# Editing an antibody around an arginine in a DUF433 protein

An arginine sits in a loop of this bacterial DUF433 domain-containing protein, offering a positive charge and a long flank for other side chains to lean on. The binder facing it is an antibody Fv.

Target: MQSATLQLVREVFDDTVYEYFPIGQYIVAAPEICGGRPTFKYTRLEVATILDLIAAGWTVERLVQEYAQSHLTAESISEAVHLAKDALVTTTARTQRAT

Starting design: VH: QVQLVESGGGVVQPGGSLRLSCAASGFPFDYNSMHWVRQVPGKGLEWVAIIDVDLGMIYYADSVQGRFTISRDNSKKTLFLRMNSLRAEDTAVYYCAKEHLLLESMTYWGQGTLVTVSS VL: DIQMTQSPSTLSASVGDRVTITCRASQGIGDPVAWYQQKPGKAPKLLIYKANKLASGVPSRFSGSGSGTEFTLTITSLQPEDFATYYCQQTYSGYTFGQGTKVEIK

Predicted starting complex, target first:
Amino acid sequence: MQSATLQLVREVFDDTVYEYFPIGQYIVAAPEICGGRPTFKYTRLEVATILDLIAAGWTVERLVQEYAQSHLTAESISEAVHLAKDALVTTTARTQRAT
Amino acid sequence: QVQLVESGGGVVQPGGSLRLSCAASGFPFDYNSMHWVRQVPGKGLEWVAIIDVDLGMIYYADSVQGRFTISRDNSKKTLFLRMNSLRAEDTAVYYCAKEHLLLESMTYWGQGTLVTVSS
Amino acid sequence: DIQMTQSPSTLSASVGDRVTITCRASQGIGDPVAWYQQKPGKAPKLLIYKANKLASGVPSRFSGSGSGTEFTLTITSLQPEDFATYYCQQTYSGYTFGQGTKVEIK
Repeated sequence: MQSATLQLVREVFDDTVYEYFPIGQYIVAAPEICGGRPTFKYTRLEVATILDLIAAGWTVERLVQEYAQSHLTAESISEAVHLAKDALVTTTARTQRAT
Repeated sequence: QVQLVESGGGVVQPGGSLRLSCAASGFPFDYNSMHWVRQVPGKGLEWVAIIDVDLGMIYYADSVQGRFTISRDNSKKTLFLRMNSLRAEDTAVYYCAKEHLLLESMTYWGQGTLVTVSS
Repeated sequence: DIQMTQSPSTLSASVGDRVTITCRASQGIGDPVAWYQQKPGKAPKLLIYKANKLASGVPSRFSGSGSGTEFTLTITSLQPEDFATYYCQQTYSGYTFGQGTKVEIK
């Protein structure tokens, strides 16, 4: 999957303009939130935090249960993992091509 | 038109239980962190508990951990605080407060409900 | 835990005065600091968020400044409706309030 050009989306959320780049269906990069690092939409929950917990042995079921208040779902976690995998694959391809 | 209305306060004996409610309207209730904050009459504000959308978890002040339970019903847009094993030092006005995702602060407060713990 | 220490605890002032209230964090916290006004018998009202940003509908005589460990709330020309208690709050790690500053008529 290739992201050619991300377009800034502006929407009214809770009576304030919420601006973000949609990285996926559930994951955004909002300039005003967490320094623009990837977060789950409508939260300050960083994708990196969830990926670190997966690496620490947390199951998807545990994540969904413990982060229910952030509306974390198996689908949104799957998107995070796929985005990380795509980034790794893209990095490997560039390294091989440069050689 | 954000409104927060607390109810359920009253007089209760030490060791007793009470459940506070906060009826909410005018904002995306299930996408905002919600807090309880209390104030002993004539004293300062003390944070009590949060349902935290941003970190995805529920947290309590040490003074109430294990005795109080925060919860919400998103379909009824209602926040709750169940208070068990009440002590005299829990006597306070209890406010619910709405946190804003982008402002990172409690942008709206209810008018509070008084809880008095006395024998 | 991050402690927020307000000073002064009580401040006597006259209408038209410039009033400054300070709040010190026990460690560096950047800018997620809010200021609230509370009048007797009423709920707190947000004045300032992220240390220096004015909340909607708040008069421009209110301003905030600071970062790291020291934060101030300033009222540039005190009005009769400004006699109230003011609280700072950090939201960097936890939700700690300062102990409050009561602004009274001189």

All structures and binding effects here are computed estimates, untested by experiment. Numbering runs sequentially along each chain. Each step is compared with the parent sequence, the best design so far.

## The pocket beside Arg44

Are heavy-chain D30K, N32Q, L101I and L103Y together beneficial, detrimental or neutral? Asp30 contacts target His71, Asn32 hydrogen-bonds to target Asp14, and Leu103 grazes target Thr16. Leu101 fills a target pocket of Phe13, Tyr18, Ile33, Tyr42, Thr43 and Arg44.

Result: Detrimental, as predicted. Gln32 loses the Asp14 bond and Ile101 misses Tyr18, and either loss could contribute.

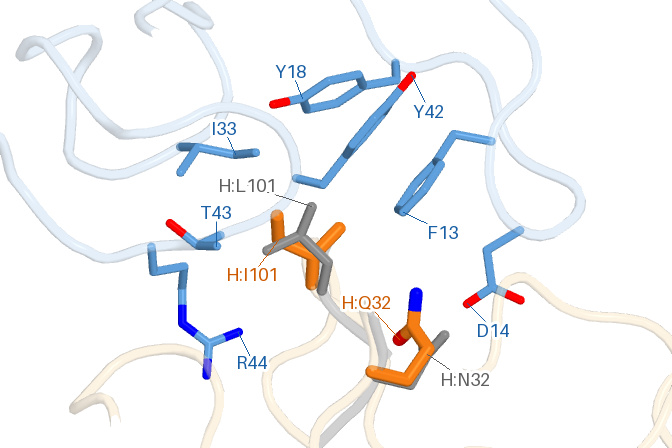
Heavy-chain L101I and N32Q near target Asp14 and Tyr18, with old side chains gray, new ones orange and target residues blue. The close-ups each come from a single predicted structure, whose polar contacts are dashed; the text counts only contacts that most of the models share.

Do heavy-chain H100Y, L101G, L102A and E104A improve binding? These CDR-H3 residues contact the target's Asp14 and Thr16 (His100), pocket (Leu101), Thr16, Tyr18 and Ile33 (Leu102), and Arg44 (Glu104).

Result: No, predicted binding is far worse. No reliable pose emerges, plausibly because so much nonpolar surface disappears.

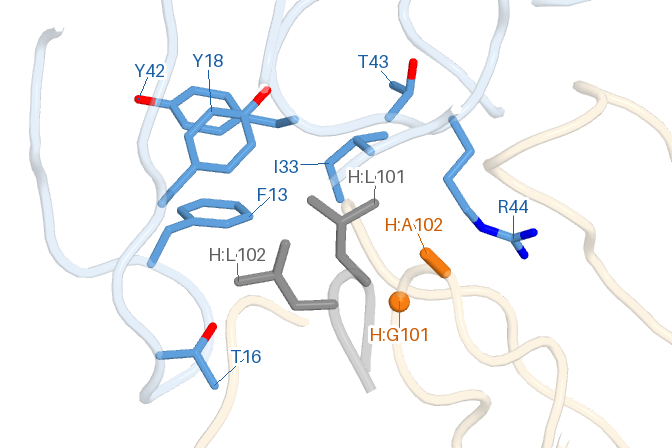
Heavy-chain L101G and L102A near target Phe13, Tyr18 and Ile33.

How would affinity compare with heavy-chain Y31I and V53L? In CDR-H1, Tyr31 rests against target Phe13, Tyr42 and His71. In CDR-H2, Val53 contacts target Thr43 and Ser70.

Result: Much lower predicted affinity. The binder cannot be placed with confidence, though losing a flat ring among aromatic neighbors is a plausible cause.

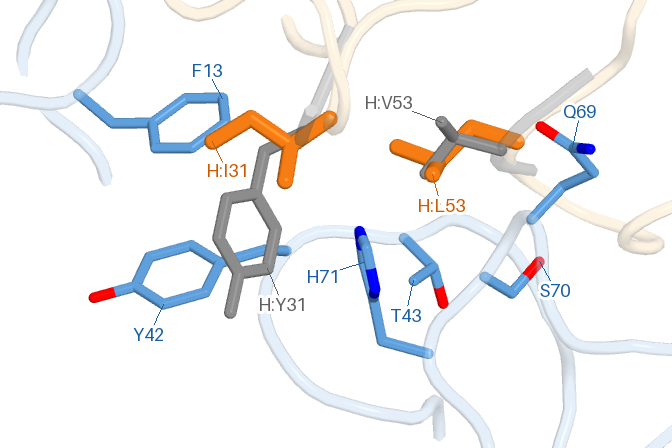
Heavy-chain V53L and Y31I near target Phe13, Tyr42 and Ser70.

## The edges at Glu32 and Gln69

True or false: heavy-chain I58N with E104Y binds less tightly? Ile58 has no stable contact, and Glu104 lies against target Arg44.

Result: False, tighter binding is predicted, and this becomes the parent sequence. Tyr104 stays against Arg44, where a ring may suit the flat, charged guanidinium group, and Asn58 brushes target Gln69. Heavy-chain His100 gains a backbone hydrogen bond to Arg44, and light-chain Lys50 a salt bridge with target Glu32. Neither edit is tested alone.

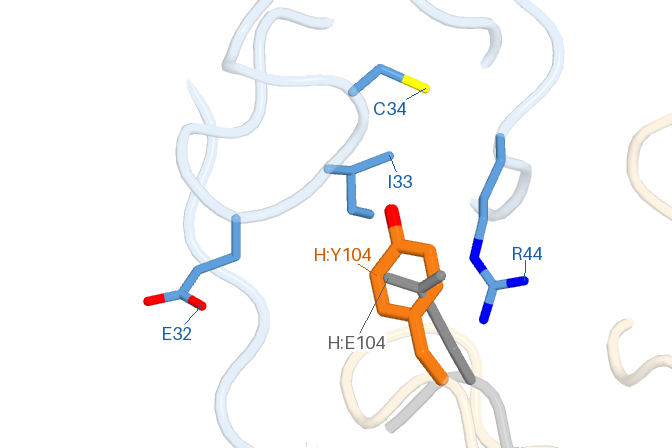
Heavy-chain E104Y near target Glu32, Cys34 and Arg44.

Would skipping heavy-chain V53I, L55K and M57K with light-chain G30S mean missing a better binder? Val53 bonds through its backbone to target Ser70, and Leu55 grazes target Tyr67 and Ser70. The other two now lack steady contacts.

Result: Yes, predicted binding improves, and all four edits join the parent sequence. Ile53 keeps its bond, while heavy-chain Asp52 gains a backbone bond to target Gln69 and Arg72 loses its bond there. Lys55 lightly reaches target Glu66, so charge attraction may help.

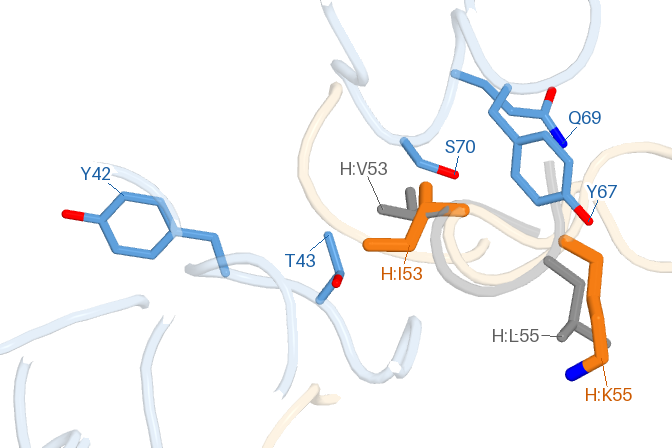
Heavy-chain V53I and L55K near target Tyr67, Gln69 and Ser70.

## The pocket and its rim

Do heavy-chain D30S and L101M help or harm? Asp30 rests on target His71 and bonds to it through the backbone, while Leu101 fills the pocket.

Result: Neither, by prediction. Ser30 keeps the backbone bond, and flexible, nonpolar Met101 reaches all the same pocket residues.

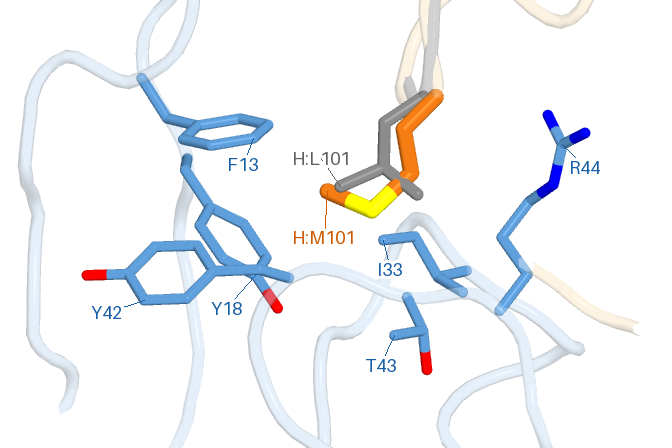
Heavy-chain L101M among target Phe13, Tyr18, Ile33 and Tyr42.

Which label fits heavy-chain S33N, K55L and L102T with light-chain S30G: beneficial, detrimental or neutral? Neither serine has a steady contact. Lys55 skims the target around Glu66, and Leu102 covers target Thr16, Tyr18 and Ile33.

Result: Predicted to be detrimental. Smaller Thr102 retains only Ile33, probably leaving the rim less covered. Heavy-chain Asp54 also loses a salt bridge with target Arg44.

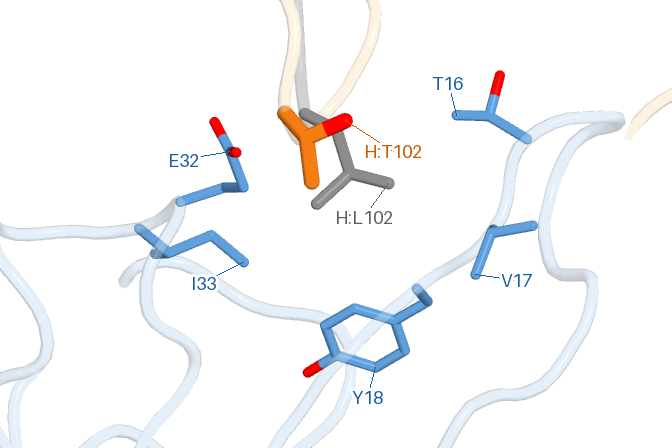
Heavy-chain L102T near target Thr16, Tyr18 and Ile33.

Do heavy-chain F27L, D30G, I51P and L102I strengthen binding? Phe27 and Ile51 just graze target Asp14 and Gln69 respectively, Asp30 meets target His71, and Leu102 covers the rim.

Result: No, predicted binding worsens. Ile102 misses target Ile33, and heavy-chain Asn32 and Asp54 lose interactions with target Asp14 and Arg44. The new glycine and proline may disturb their loops.

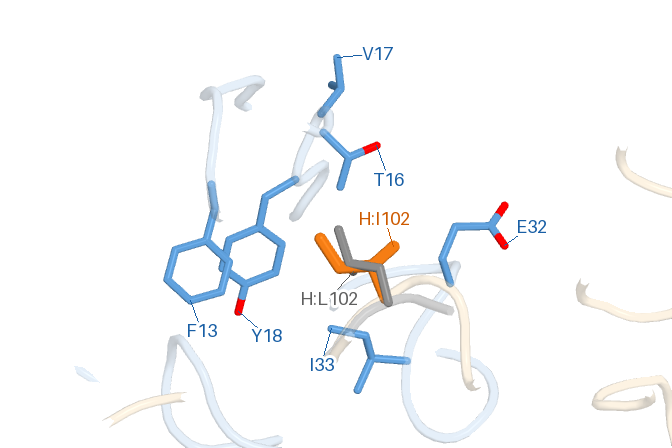
Heavy-chain L102I near target Thr16, Tyr18 and Ile33.

How would a version with heavy-chain Y31H and Y104W compare? Tyr31 meets target Phe13, Tyr42 and His71. Tyr104 lies on target Arg44 and hydrogen-bonds to the target's Cys34 backbone.

Result: Lower predicted affinity. His31 keeps its neighbors, but Trp104 lacks the Cys34 bond, perhaps for want of a hydroxyl. Light-chain Lys50 also releases target Glu32.

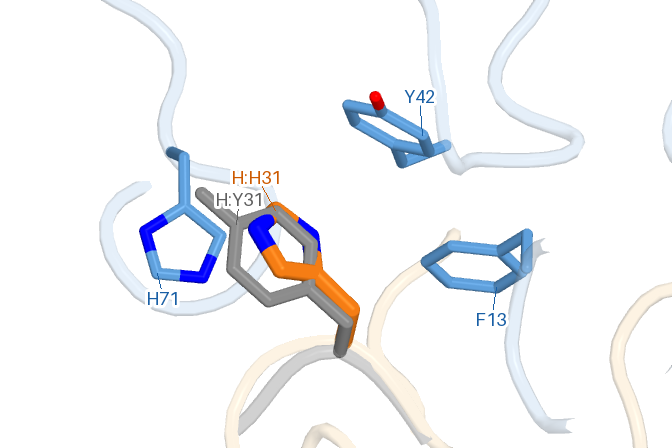
Heavy-chain Y31H near target Phe13, Tyr42 and His71.

True or false: heavy-chain H100N with L101M weakens binding? His100 lies against and hydrogen-bonds to target Asp14 and Thr16, with a backbone bond to target Arg44. Leu101 occupies the pocket.

Result: False, predicted binding is roughly equal. Met101 preserves the pocket contacts. Asn100 makes fewer contacts but still bonds to Asp14 and Thr16, which may suffice.

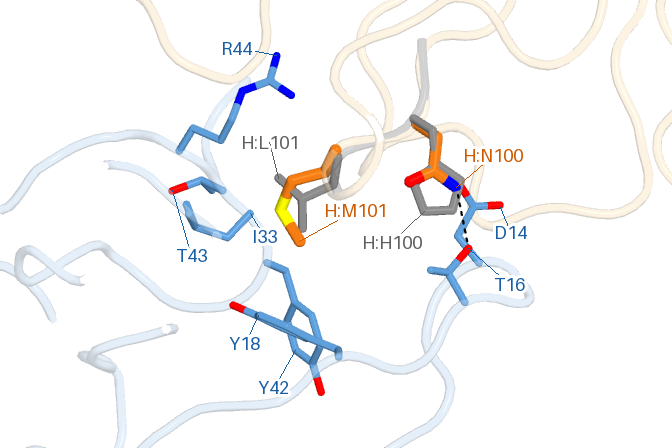
Heavy-chain L101M and H100N near target Asp14, Thr16 and Tyr18.

## Arg44 and the stretch from Glu66 to Ser70

Would passing over heavy-chain N58V, E99M, L101N and Y104D lose a better binder? Asn58 hydrogen-bonds to target Gln69 and Glu99 forms a salt bridge with target Arg44. Leu101 fills the pocket, and Tyr104 flanks that arginine.

Result: No, predicted binding falls sharply. No dependable pose remains. Putting a polar amide in the pocket while removing a salt bridge is probably costly.

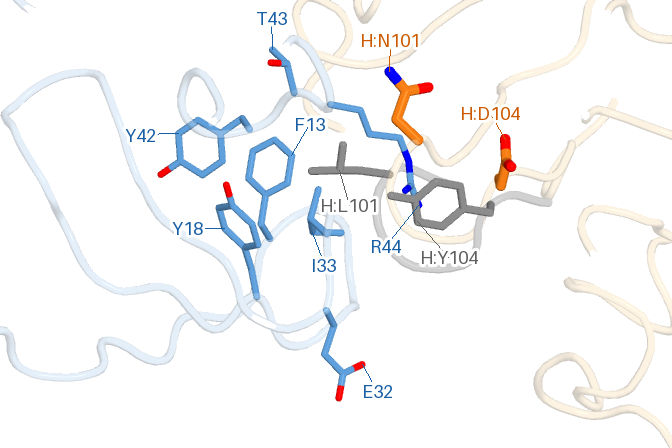
Heavy-chain L101N and Y104D near target Phe13, Ile33 and Arg44.

Plainly, do heavy-chain K55L and L103Q help or harm? Lys55 lightly touches target Glu66, Tyr67, Gln69 and Ser70, and Leu103 brushes target Thr16.

Result: They harm predicted binding. Gln103 still brushes Thr16, but Leu55 no longer reaches Glu66 or Gln69, and heavy-chain Asp52 loses its Gln69 bond. This fits a useful role for lysine without isolating it.

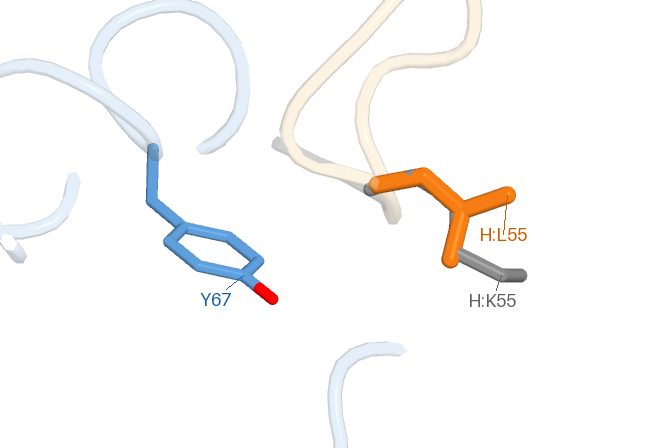
Heavy-chain K55L beside target Tyr67.

Is heavy-chain L101M with M106L beneficial, detrimental or neutral? Leu101 sits in the pocket, while Met106 has no lasting target contact.

Result: Neutral in the prediction. Leu106 stays off the target. Met101 no longer lies against target Arg44 but keeps its backbone bond there and the other pocket contacts, apparently enough.

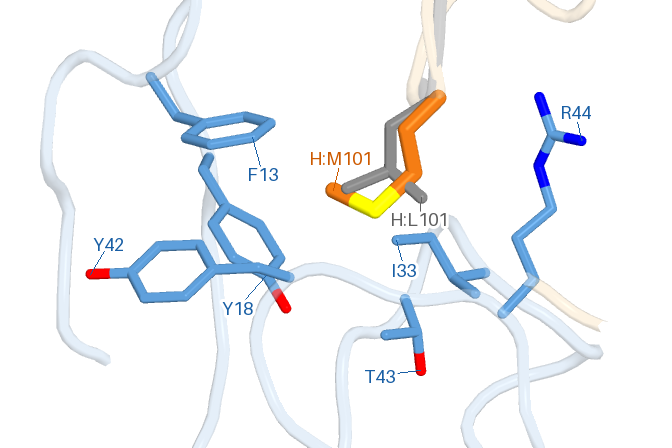
Heavy-chain L101M near target Phe13, Tyr18 and Arg44.

## Around Phe13

Do heavy-chain G56V, L101V, L102F and Y104A give a better grip? Gly56 skims target Glu66 and Tyr67, the leucines cover the pocket and rim, and Tyr104 contacts target Cys34 and Arg44.

Result: No, predicted binding is much worse. Val101 shifts toward target Phe13 and Asp14, Phe102 takes over part of the pocket, and Ala104 scarcely reaches Arg44. Closer contact by Val56 apparently cannot offset this rearrangement.

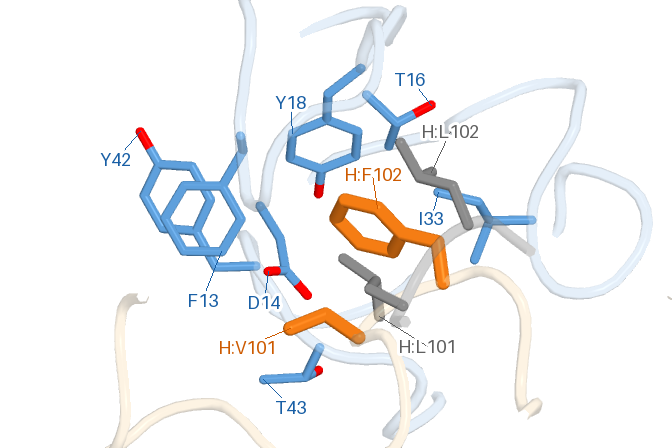
Heavy-chain L101V and L102F near target Phe13, Tyr18 and Tyr42.

Where would affinity stand with heavy-chain K55L, N58H, H100Q and L101V? Lys55 grazes target Glu66, Asn58 bonds to target Gln69, His100 bonds to target Asp14 and Thr16, and Leu101 fills the pocket.

Result: Far lower, as modeled. Val101 reaches only target Thr43 and Arg44, suggesting it is too short. His58 and Gln100 also lose the bonds to Gln69 and Asp14 respectively.

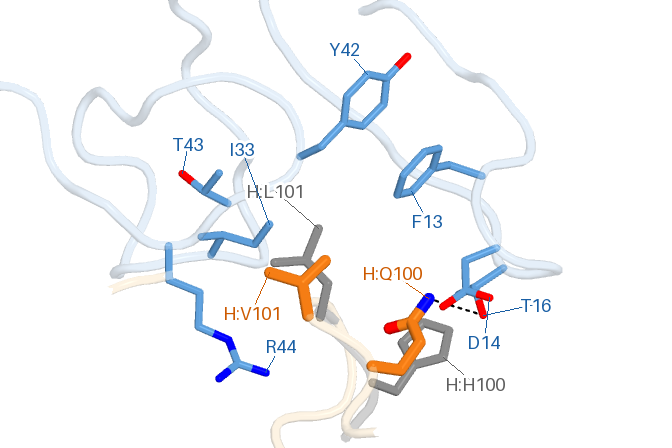
Heavy-chain L101V and H100Q near target Asp14, Thr43 and Arg44.

True or false: heavy-chain P28I, D30Q, Y31S and Y104E loosen binding? Pro28 rests on target Phe13 and Asp14, Asp30 on target His71, Tyr31 on the target's aromatic patch, and Tyr104 on target Arg44.

Result: True, predicted binding is far weaker. Gln30 holds its contacts, but Ile28 disengages and Ser31 hardly meets the patch, likely uncovering Phe13. Glu104 forms no salt bridge with Arg44 and lacks the bond to target Cys34.

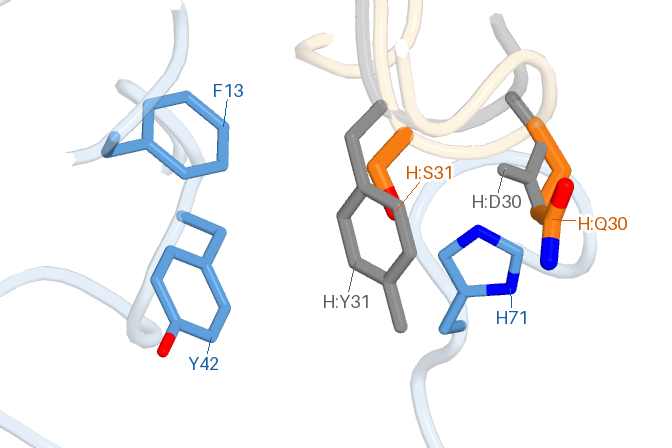
Heavy-chain Y31S and D30Q near target Phe13, Tyr42 and His71.

Would leaving out heavy-chain Y31F, D54T, N58M and L101G sacrifice a better binder? Tyr31 and Leu101 share target Phe13 and Tyr42, Asp54 pairs with target Arg44, and Asn58 bonds to target Gln69.

Result: No, predicted binding declines steeply. The pose shifts, with Phe31 now against target Gln69 and His71. Gly101 cannot fill the pocket, and Thr54 and Met58 lose the polar links, probably removing several anchors at once.

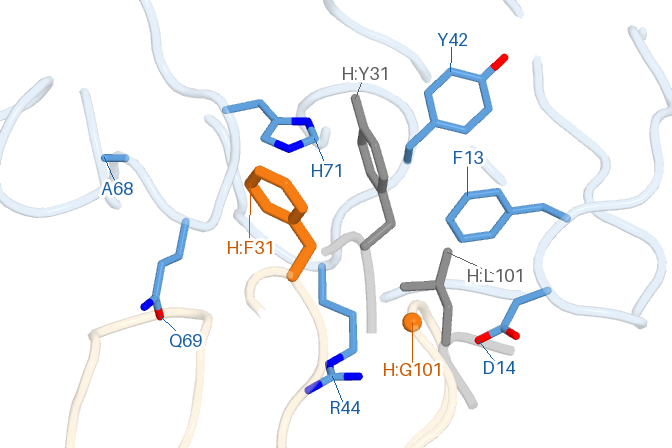
Heavy-chain L101G and Y31F near target Phe13, Tyr42, Gln69 and His71.

## What this target wants

The best design comes from step five and carries heavy-chain V53I, L55K, M57K, I58N and E104Y with light-chain G30S. It is predicted to bind far better than the start, with a confidently modeled interface.

Final design: VH: QVQLVESGGGVVQPGGSLRLSCAASGFPFDYNSMHWVRQVPGKGLEWVAIIDIDKGKNYYADSVQGRFTISRDNSKKTLFLRMNSLRAEDTAVYYCAKEHLLLYSMTYWGQGTLVTVSS VL: DIQMTQSPSTLSASVGDRVTITCRASQGISDPVAWYQQKPGKAPKLLIYKANKLASGVPSRFSGSGSGTEFTLTITSLQPEDFATYYCQQTYSGYTFGQGTKVEIK

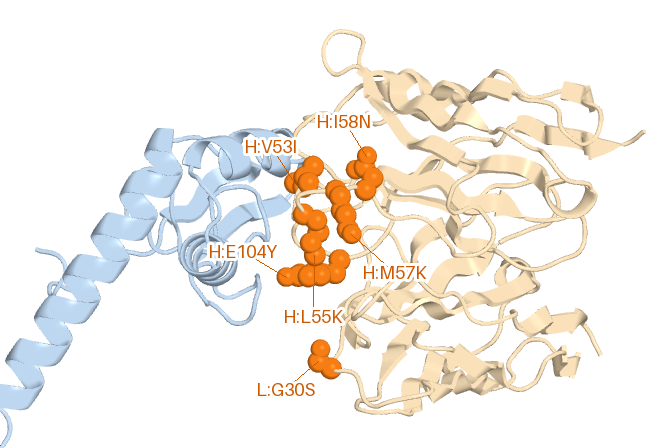
The final complex, with the target pale blue, the binder pale orange and changed side chains as orange spheres.

The predictions favor leucine or methionine at heavy-chain 101 to fill the pocket, with Leu102 on its rim. Heavy-chain Tyr31 and Pro28 cover target Phe13. Around target Arg44, the favored arrangement is acidic heavy-chain Asp54 and Glu99 plus Tyr104, which also bonds to the target's Cys34 backbone.

Polar partners complete the modeled interface. Target Asp14 takes heavy-chain Asn32, Lys98 and histidine or asparagine at 100. Target Gln69 takes heavy-chain Asn58, with Lys55 nearby, and target Glu32 takes light-chain Lys50.

The predictions discourage short, beta-branched or polar residues at heavy-chain 101, replacing Leu102 or either tyrosine, and removing the acids beside Arg44. Because every step combines edits, these preferences for individual positions remain inferences.